The target is signal peptidase I from Sphingomonas changnyeongensis.

Target sequence: MALAVVAVRSLVAAPYAIPSPSMMPALLPGDYMIATRYPYGWSWFSLPGGAALGERAFGGGRLAGRLPERGDVIVFRSPADPARDLVKRVIGLPGDRIALSGGRLALNGVPVPQTRLPDLSVPVGAGRDCPQLRRRIVGGVLVCAYIRHRETLPGGRRHDVIALDLSADGAWTVPPGHVFVMGDNRDQSRDSRTPAIGPVAVARITGRAERVLMSFRAPGDWRSPASWRNAVRWERIGQQP

Starting minibinder: MKKKDKDKFFDFLFDILNALLFFFFRYVHNKAKNYKYDGITKLSDGEIIFFFFLIFLFYIFLKEKKKR

Predicted structure:
């Protein structure tokens, strides 16, 4: 039993809890998602304890390797903290030029199309920063109003992004053997724009996020049975990030 | 056996299952707080087994409740 579980979660698929806001609205805090291990092949990071061998083990190669596509949501071992797995969206592939100006993304000199959507309102909770200009009262609840857009990447892949109008400008070129990743929550994500993370070596990729398996609201009153029964976000089950 | 008593027992079991799901996911969420802003939490082997067991039971109870 245990040996089979270790083999499946290392080579086939594993569930993850999502505690962070960095991939909102695609992945919400309280989501539990399944990630597959095999779409990009396997590296030493795919094995239990393999992170100790580093990016350069076996030349950084992958067994049966394939690059991600732009728009894929990947799981990878953090370059900044070897104890952490991160989940982010692939924006750039090797050789791509990435530019961000005024919160607007450009890929290889071509602006990424954006469509404005209604703001995303999220209750202001413990551990969430919200600029004063973005705070609202909705139905007696203090919320943070995120600016929301839909981005269309080359190839037609679309995803929603949110922001708090705090993005710094920047430009990056993606090195060989690396991908450039960003969180969908653009102002609350540490990703390839963050120097400590940078472009992510392909060897560090351990999976692709596939679907939300289960999702729970943050309960307001854990002692209430009604809170227990209404905890599940049914509409989120089966969603692709 | 009375159908009314079976229905009440089924609802009681469903409430227990909902409570187990709620407290299990609260436990996992609280454990994950040390990854507060950018990490994701991989479940342990025991947590994976228990997670899928609870999801399986929940699916069965929902299917049975739909029939009723």
């Amino acid at each position: 039993m245990a040996l089979a579980v270790v083999a499946v979660r290392s080579l086939v698929a594993a569930p993850y809890a999502i505690p962070s806001p960095s991939m909102m609205p695609a992945l919400l805090p309280g989501d539990y998602m399944i990630a597959t291990r095999y779409p990009y092949g396997w590296s030493w990071f795919s094995l239990p304890g393999g992170a100790a061998l580093g990016e350069r083990a076996f030349g950084g190669g992958r067994l049966a390797g394939r690059l991600p596509e732009r728009g894929d949501v990947i799981v990878f071992r953090s370059p900044a903290d070897p104890a952490r797995d991160l989940v982010k969206r692939v924006i750039g592939l090797p050789g791509d030029r990435i530019a961000l100006s005024g919160g607007r993304l450009a890929l290889n000199g071509v602006p990424v199309p954006q469509t404005r959507l209604p703001d995303l309102s999220v209750p202001v909770g413990a551990g969430r920063d919200c600029p004063q200009l973005r705070r609202r009262i909705v139905g007696g609840v203090l919320v943070c109003a995120y600016i929301r857009h839909r981005e269309t990447l080359p190839g037609g892949r679309r995803h929603d992004v949110i922001a708090l109008d705090l993005s710094a400008d920047g430009a990056w070129t993606v090195p060989p053997g690396h991908v450039f990743v960003m969180g969908d929550n653009r102002d609350q994500s540490r990703d390839s724009r963050t120097p400590a993370i940078g472009p992510v070596a392909v060897a560090r990729i351990t999976g692709r996020a596939e679907r939300v398996l289960m999702s729970f609201r943050a309960p307001g009153d854990w002692r209430s049975p009604a809170s227990w029964r209404n905890a599940v976000r049914w509409e989120r089950i089966g969603q692709q990030p | 056996m009375k159908k009314k008593d079976k229905d009440k027992f089924f609802d009681f079991l469903f409430d227990i299952l909902n409570a187990l799901l709620f407290f299990f996911f609260r436990y996992v969420h609280n454990k994950a707080k040390n990854y507060k802003y950018d990490g994701i939490t991989k479940l342990s082997d025991g947590e994976i087994i228990f997670f899928f067991f609870l999801i399986f039971l929940f699916y069965i109870f929902l299917k049975e409740k739909k029939k009723r």

All structures and binding outcomes described here were predicted by computer, and none was measured in an experiment.

## Step 1: Leu62→Tyr

Leu62, in the binder's second helix, had no assignable contacts because the starting design could not be placed reliably on the target. Tyrosine left predicted binding about the same and the placement just as uncertain. The starting design remained the parent sequence.

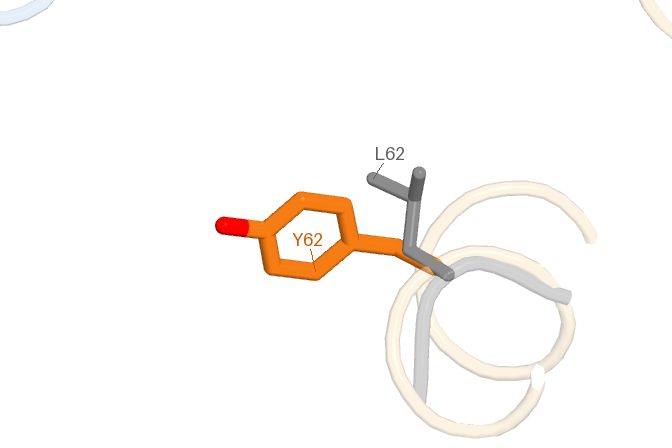
Leu62→Tyr, with the old binder overlaid on the new pose, the old side chain gray and the new one orange; target residues, otherwise blue, are too distant to appear. Each close-up shows one of several predicted models, with close polar atoms joined by dashes; the text counts only contacts that most of the models share.

## Step 2: Phe25→Tyr/Arg26→Tyr/Lys36→Arg/Ile49→Phe

These mutations spanned both binder helices and the connecting loop, all still without known partners. Together they were predicted to be harmless but of no benefit. The extra aromatic rings did not settle the pose, and the set was dropped.

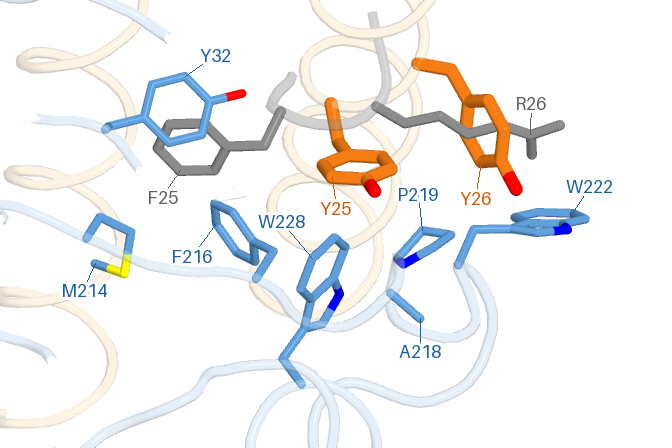
Phe25→Tyr and Arg26→Tyr near target Tyr32, Phe216, Pro219 and Trp222.

## Step 3: Val28→Ile/Ala32→Asp/Leu43→Arg

Binder Val28 and Ala32 lay in the first helix and Leu43 in the loop, none with dependable contacts. The variant was predicted to bind more weakly and was discarded. Two nonpolar side chains had become charged, but with no reliable pose the cause was unclear.

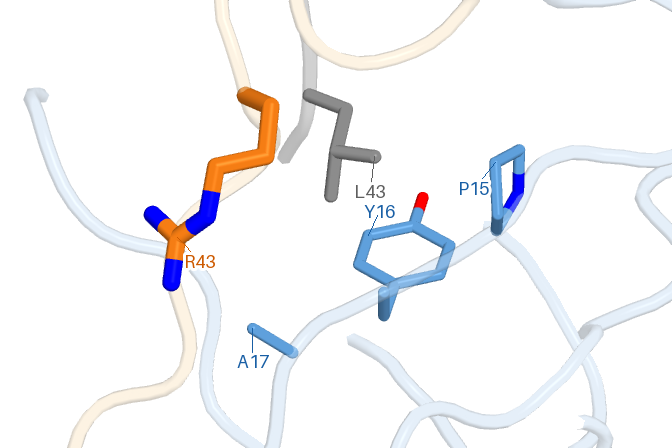
Leu43→Arg near target Pro15, Tyr16 and Ala17.

## Step 4: Ile48→Thr

Ile48, early in the binder's second helix, likewise had no established partner. The threonine variant was predicted to bind more tightly and became the parent sequence. A credible pose emerged, with Thr48 hydrogen-bonding to target Arg9 and resting against it and Pro15. Threonine keeps isoleucine's branched shape but adds a hydroxyl, which probably suited this partly polar spot.

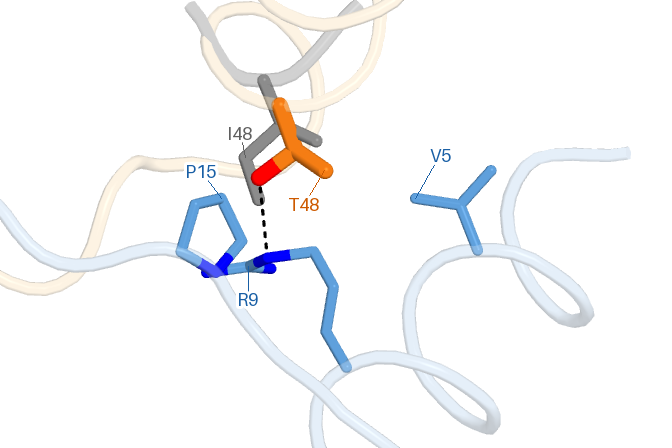
Ile48→Thr beside target Val5, Arg9 and Pro15.

## Step 5: Leu21→Phe

Leu21, in the binder's first helix, leaned on target Trp228. Predicted binding hardly changed with phenylalanine, so leucine stayed. The ring reached target Phe216 as well, but either hydrophobic side chain apparently sufficed.

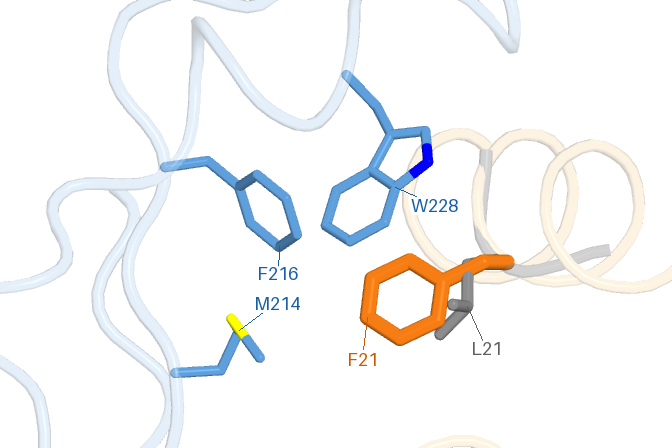
Leu21→Phe with target Met214, Phe216 and Trp228.

## Step 6: His29→Phe

Farther along that helix, His29 lay against target Pro219. The mutation was computed to be neutral and was not kept. Phe29 added contact with target Gly30 and a backbone hydrogen bond to target Tyr32, while binder Phe22 lost touch with target Arg223, perhaps offsetting the gain.

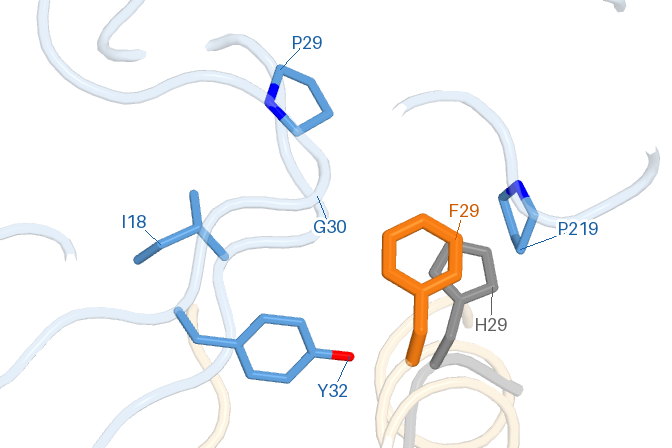
His29→Phe with target Gly30, Tyr32 and Pro219.

## Step 7: Arg26→Ser

Binder Arg26, also in the first helix, rested on target Trp222. Serine was predicted to be harmless, though no improvement. It only grazed the tryptophan, suggesting that the long side chain had contributed little.

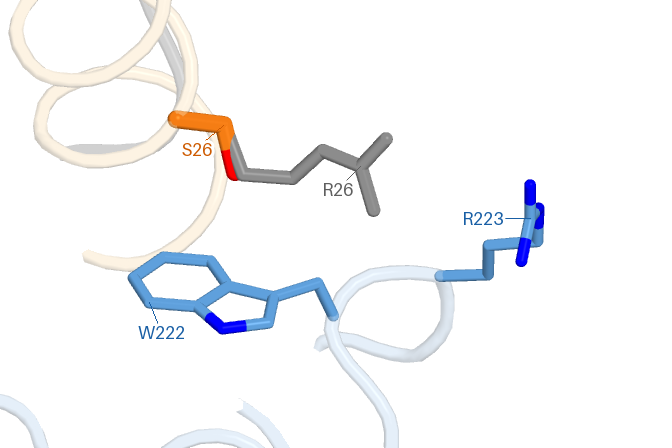
Arg26→Ser near target Trp222 and Arg223.

## Step 8: Arg26→Lys

The same arginine, still against target Trp222, was next exchanged for lysine. Predicted binding again held steady, and the parent sequence stood. Lysine preserved the contact, yet fared like serine, so charge seemed unimportant here.

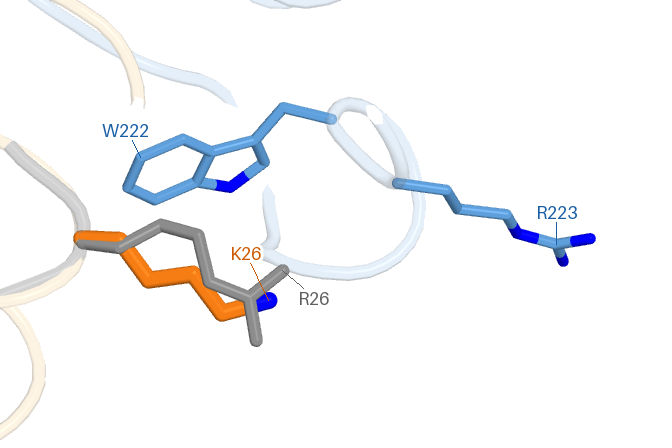
Arg26→Lys near target Trp222 and Arg223.

## Step 9: Lys42→Gln/Thr48→Val/Phe51→Trp

In the binder's loop, Lys42 hydrogen-bonded to the backbone of target Arg9 and touched Ala14 and Tyr16, despite the like charges of nearby Arg9 and Arg37. Thr48 also bonded to Arg9, and Phe51 nestled against target Tyr32, Leu213 and Met214. The combination was computed to be unfavorable and was rejected. The pose became uncertain again. Losing the threonine hydroxyl was a plausible cause, though either other mutation could have contributed.

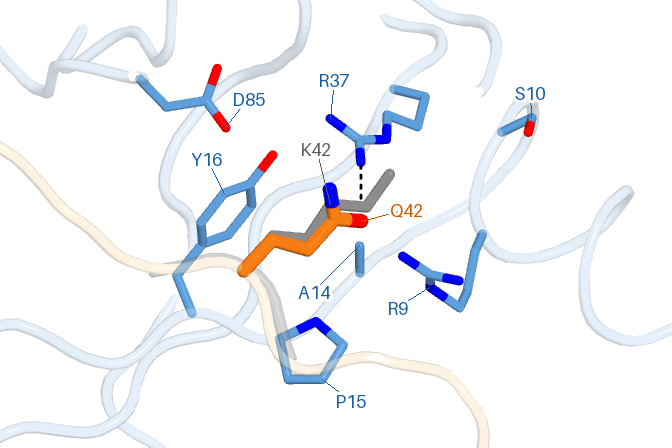
Lys42→Gln among target Arg9, Ala14, Tyr16 and Arg37.

## Step 10: Phe25→Leu/Ala32→His/Ser44→Ile

Binder Phe25 contacted target Tyr32, Met214, Phe216 and Trp222, binder Ala32 met target Pro19, and the loop's Ser44 brushed target Arg9. This variant was predicted to bind far more weakly and was set aside. No reliable pose remained. Bulkier residues at 32 or 44 may have crowded the target, but the three effects could not be separated.

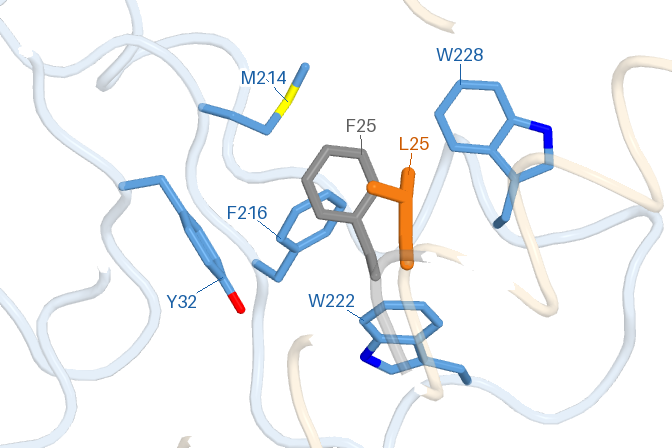
Phe25→Leu with target Tyr32, Met214, Phe216 and Trp222.

## Step 11: Ala19→Leu/Phe22→Tyr/Ile55→Arg

In the binder's first helix, Ala19 touched target Pro225, and Phe22 lay along target Trp222 through Pro225 and against Trp228. In the second, Ile55 scarcely reached target Met214. The trio was predicted to be helpful and entered the parent sequence.

Leu19 now met target Trp228. Tyr22 sat against target Pro219, Trp222 and Trp228 and hydrogen-bonded to the Gly220 backbone, while Arg55 bonded to the backbone of target Leu213. Binder Asp15 gained a salt bridge with target Arg229, as binder Asn18 lost its hydrogen bonds to Trp228 and Arg229. Satisfying exposed backbone groups may have helped, though no mutation was tested alone.

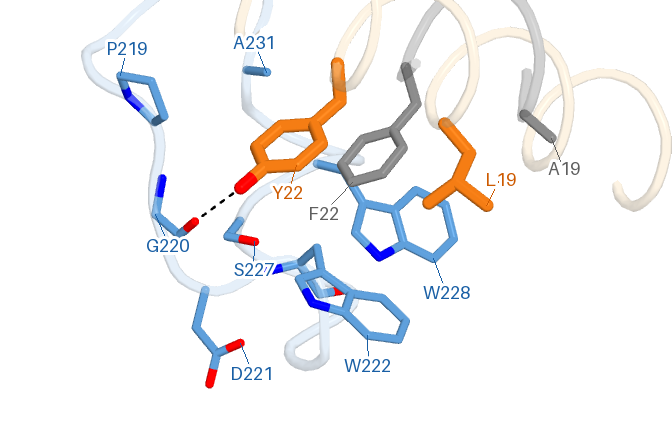
Phe22→Tyr and Ala19→Leu with target Pro219, Gly220, Trp222 and Trp228.

## Step 12: Asp45→Trp

At the start of the binder's second helix, Asp45 formed a salt bridge with target Arg9 and touched Val5. Tryptophan made no real difference to predicted binding and was not adopted. It covered target Ala2, Val5 and Val6, so nonpolar contact may have compensated for the lost charge pair.

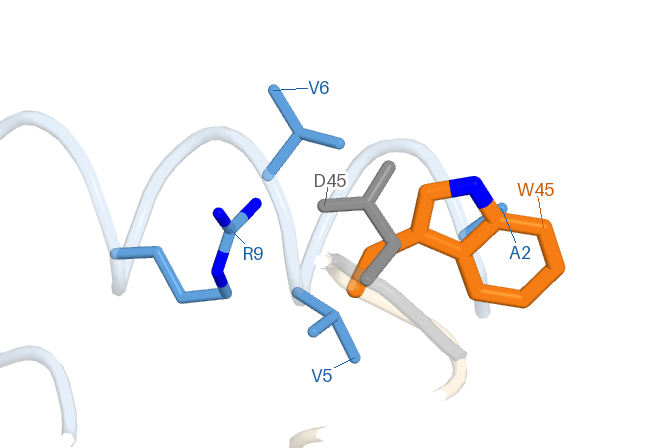
Asp45→Trp with target Ala2, Val5, Val6 and Arg9.

## Step 13: Tyr37→Phe

The binder's loop residue Tyr37 hydrogen-bonded to target Asp129, touched Gln188, and bonded through its backbone to Ser20 and Ser22. Removing the hydroxyl was computed to be neutral, and tyrosine was retained. Phe37 made only glancing contacts, implying that those bonds were dispensable.

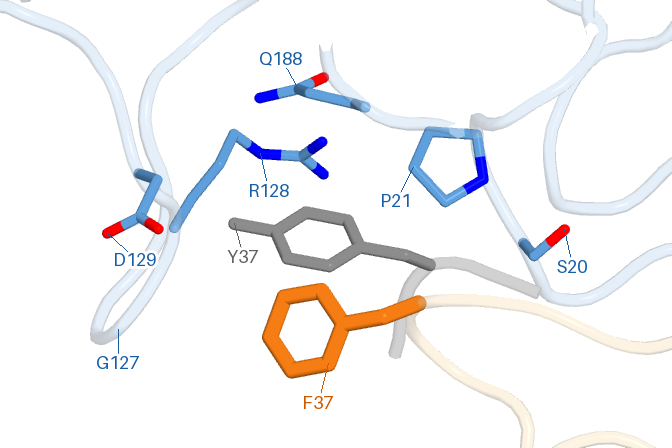
Tyr37→Phe near target Ser20, Pro21, Asp129 and Gln188.

## Step 14: Phe25→Ala/Phe58→Leu

Binder Phe25 now contacted target Gly30, Tyr32, Phe216, Arg217 and Pro219, while Phe58, in the second helix, lay on target Met214 and Val232. With both rings removed, the design was predicted to bind more tightly and became the parent sequence. Ala25 kept only Phe216, and Leu58 touched Met214 and Trp234. Binder Leu62 also reached target Trp234, and Tyr22 settled onto target Gly220. The smaller side chains may have let the helices seat better.

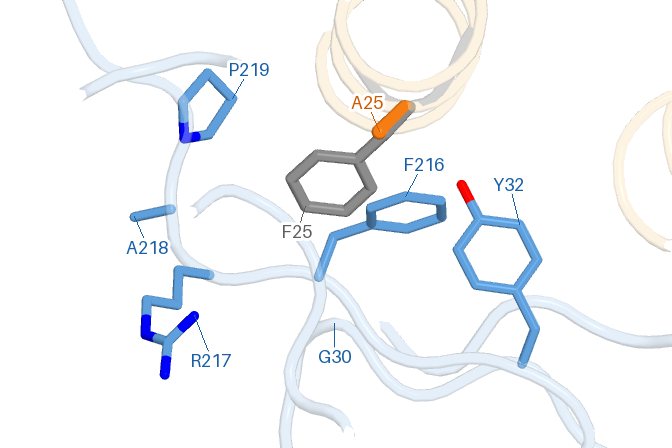
Phe25→Ala with target Gly30, Tyr32, Phe216 and Pro219.

## Step 15: Asp38→Glu/Leu43→Val

In the binder's loop, Asp38 formed salt bridges with target Lys88 and Arg190 and hydrogen bonds with Arg84 and the Arg190 backbone. Leu43 paired its backbone with target Pro15 and touched target Tyr32. Although conservative, the mutations were predicted to be very harmful and were discarded. Val43 preserved leucine's contacts, whereas Glu38 lost both salt bridges and both original hydrogen bonds, gaining one to target Ser20. Glutamate's extra carbon probably misplaced the charge, though valine could have shared the blame.

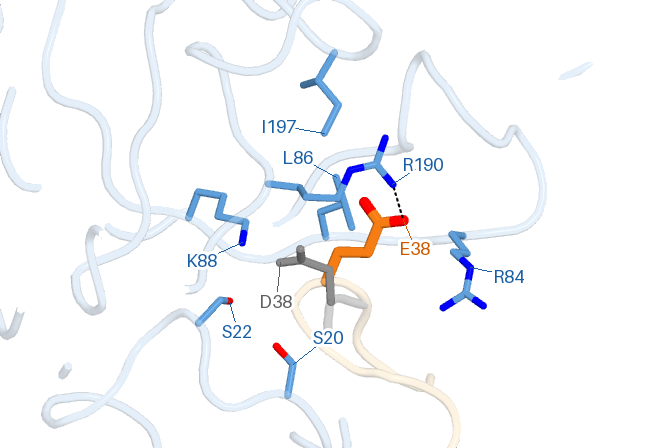
Asp38→Glu among target Ser20, Arg84, Lys88 and Arg190.

## Step 16: Arg26→Ala/Val28→Met/Ala32→Ser/Asn34→Pro

Binder Arg26, Val28 and Ala32 touched target Pro219, Tyr32 and Pro19, respectively, and the backbone of loop residue Asn34 bonded to target Arg84. The set was computed to be favorable and was carried forward. All four replacements kept the same partners, so their contacts did not explain the gain. Proline may have stiffened the loop, where Leu43 newly touched target Tyr16 and Ala17, although binder Asp38 and Lys42 lost some contacts.

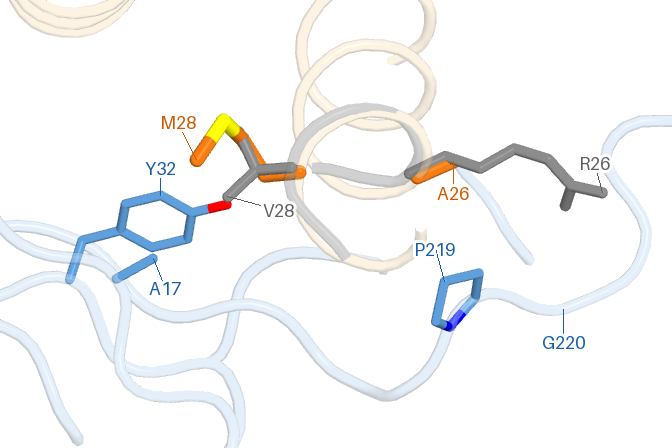
Val28→Met and Arg26→Ala with target Ala17, Tyr32, Pro219 and Gly220.

## Step 17: Asp11→Glu/Tyr37→Lys

Asp11, in the binder's first helix, had no lasting target contact, and Tyr37 by now only skimmed target Ser20 and Pro21. The variant was predicted to bind about as well as the parent sequence, which was kept. Glu11 remained free and Lys37 just brushed Ser20, consistent with both being peripheral.

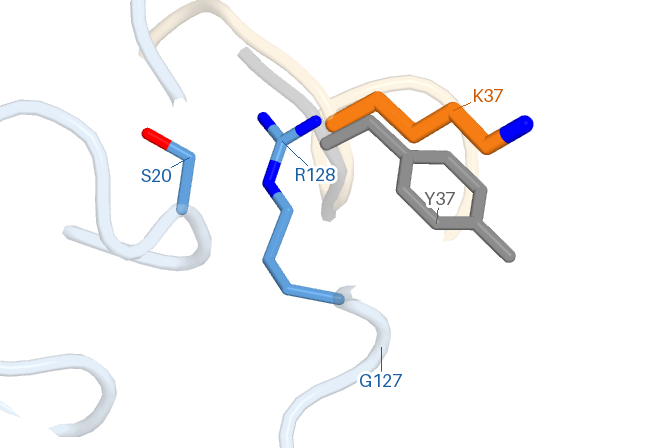
Asp11→Glu/Tyr37→Lys, shown at position 37 near target Ser20, Gly127 and Arg128.

## What the predictions favor

The best design combined the mutations of steps 4, 11, 14 and 16. It had a confidently modelled interface and was predicted to bind far more tightly than the starting design.

Final minibinder: MKKKDKDKFFDFLFDILNLLLYFFAAYMHNKSKPYKYDGITKLSDGETIFFFFLRFLLYIFLKEKKKR

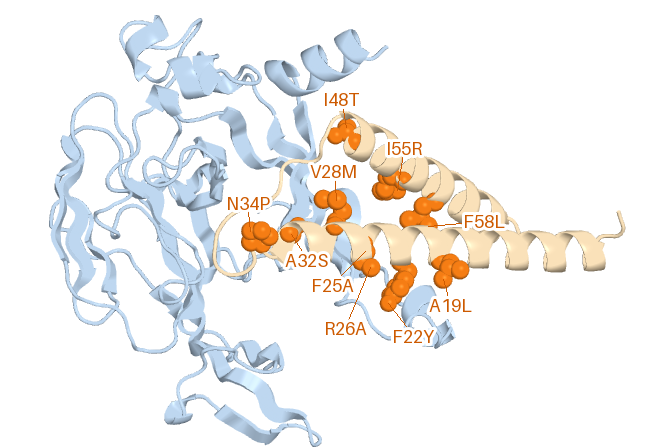
The final complex, with the target pale blue, the binder pale orange and side chains that differ from the start as orange spheres.

The predictions favor two largely hydrophobic helices joined by a closely fitted loop. In the loop, binder Ile40, Thr41 and Leu43 pair backbones with target Asp85, Ala17 and Pro15, and Ile40 fills a nonpolar patch including target Ile18, Val75 and Val87. A short acidic side chain appears preferred at binder position 38, facing target Lys88.

In the first helix, the favored pattern is Leu19 against target Trp228, Tyr22 bonding to the target's backbone at Gly220 and Trp222, Asp15 opposite target Arg229, and small residues at 25 and 32. In the second, it is a small hydroxyl-bearing residue at 48 for target Arg9, the only mutation predicted to help on its own. Beyond it, Phe51, Phe52, Leu58 and Leu62 cover the surface formed by target Pro15, Leu213, Met214 and Trp234, and Arg55 bonds to the Leu213 backbone.

Binder positions 21, 26, 29, 37 and 45 tolerated substitution, and added aromatic bulk brought no predicted gain. On evidence mostly from combined mutations, the predictions discourage removing the hydroxyl at 48, lengthening Asp38, replacing Leu43, or placing a bulky or charged residue at 32.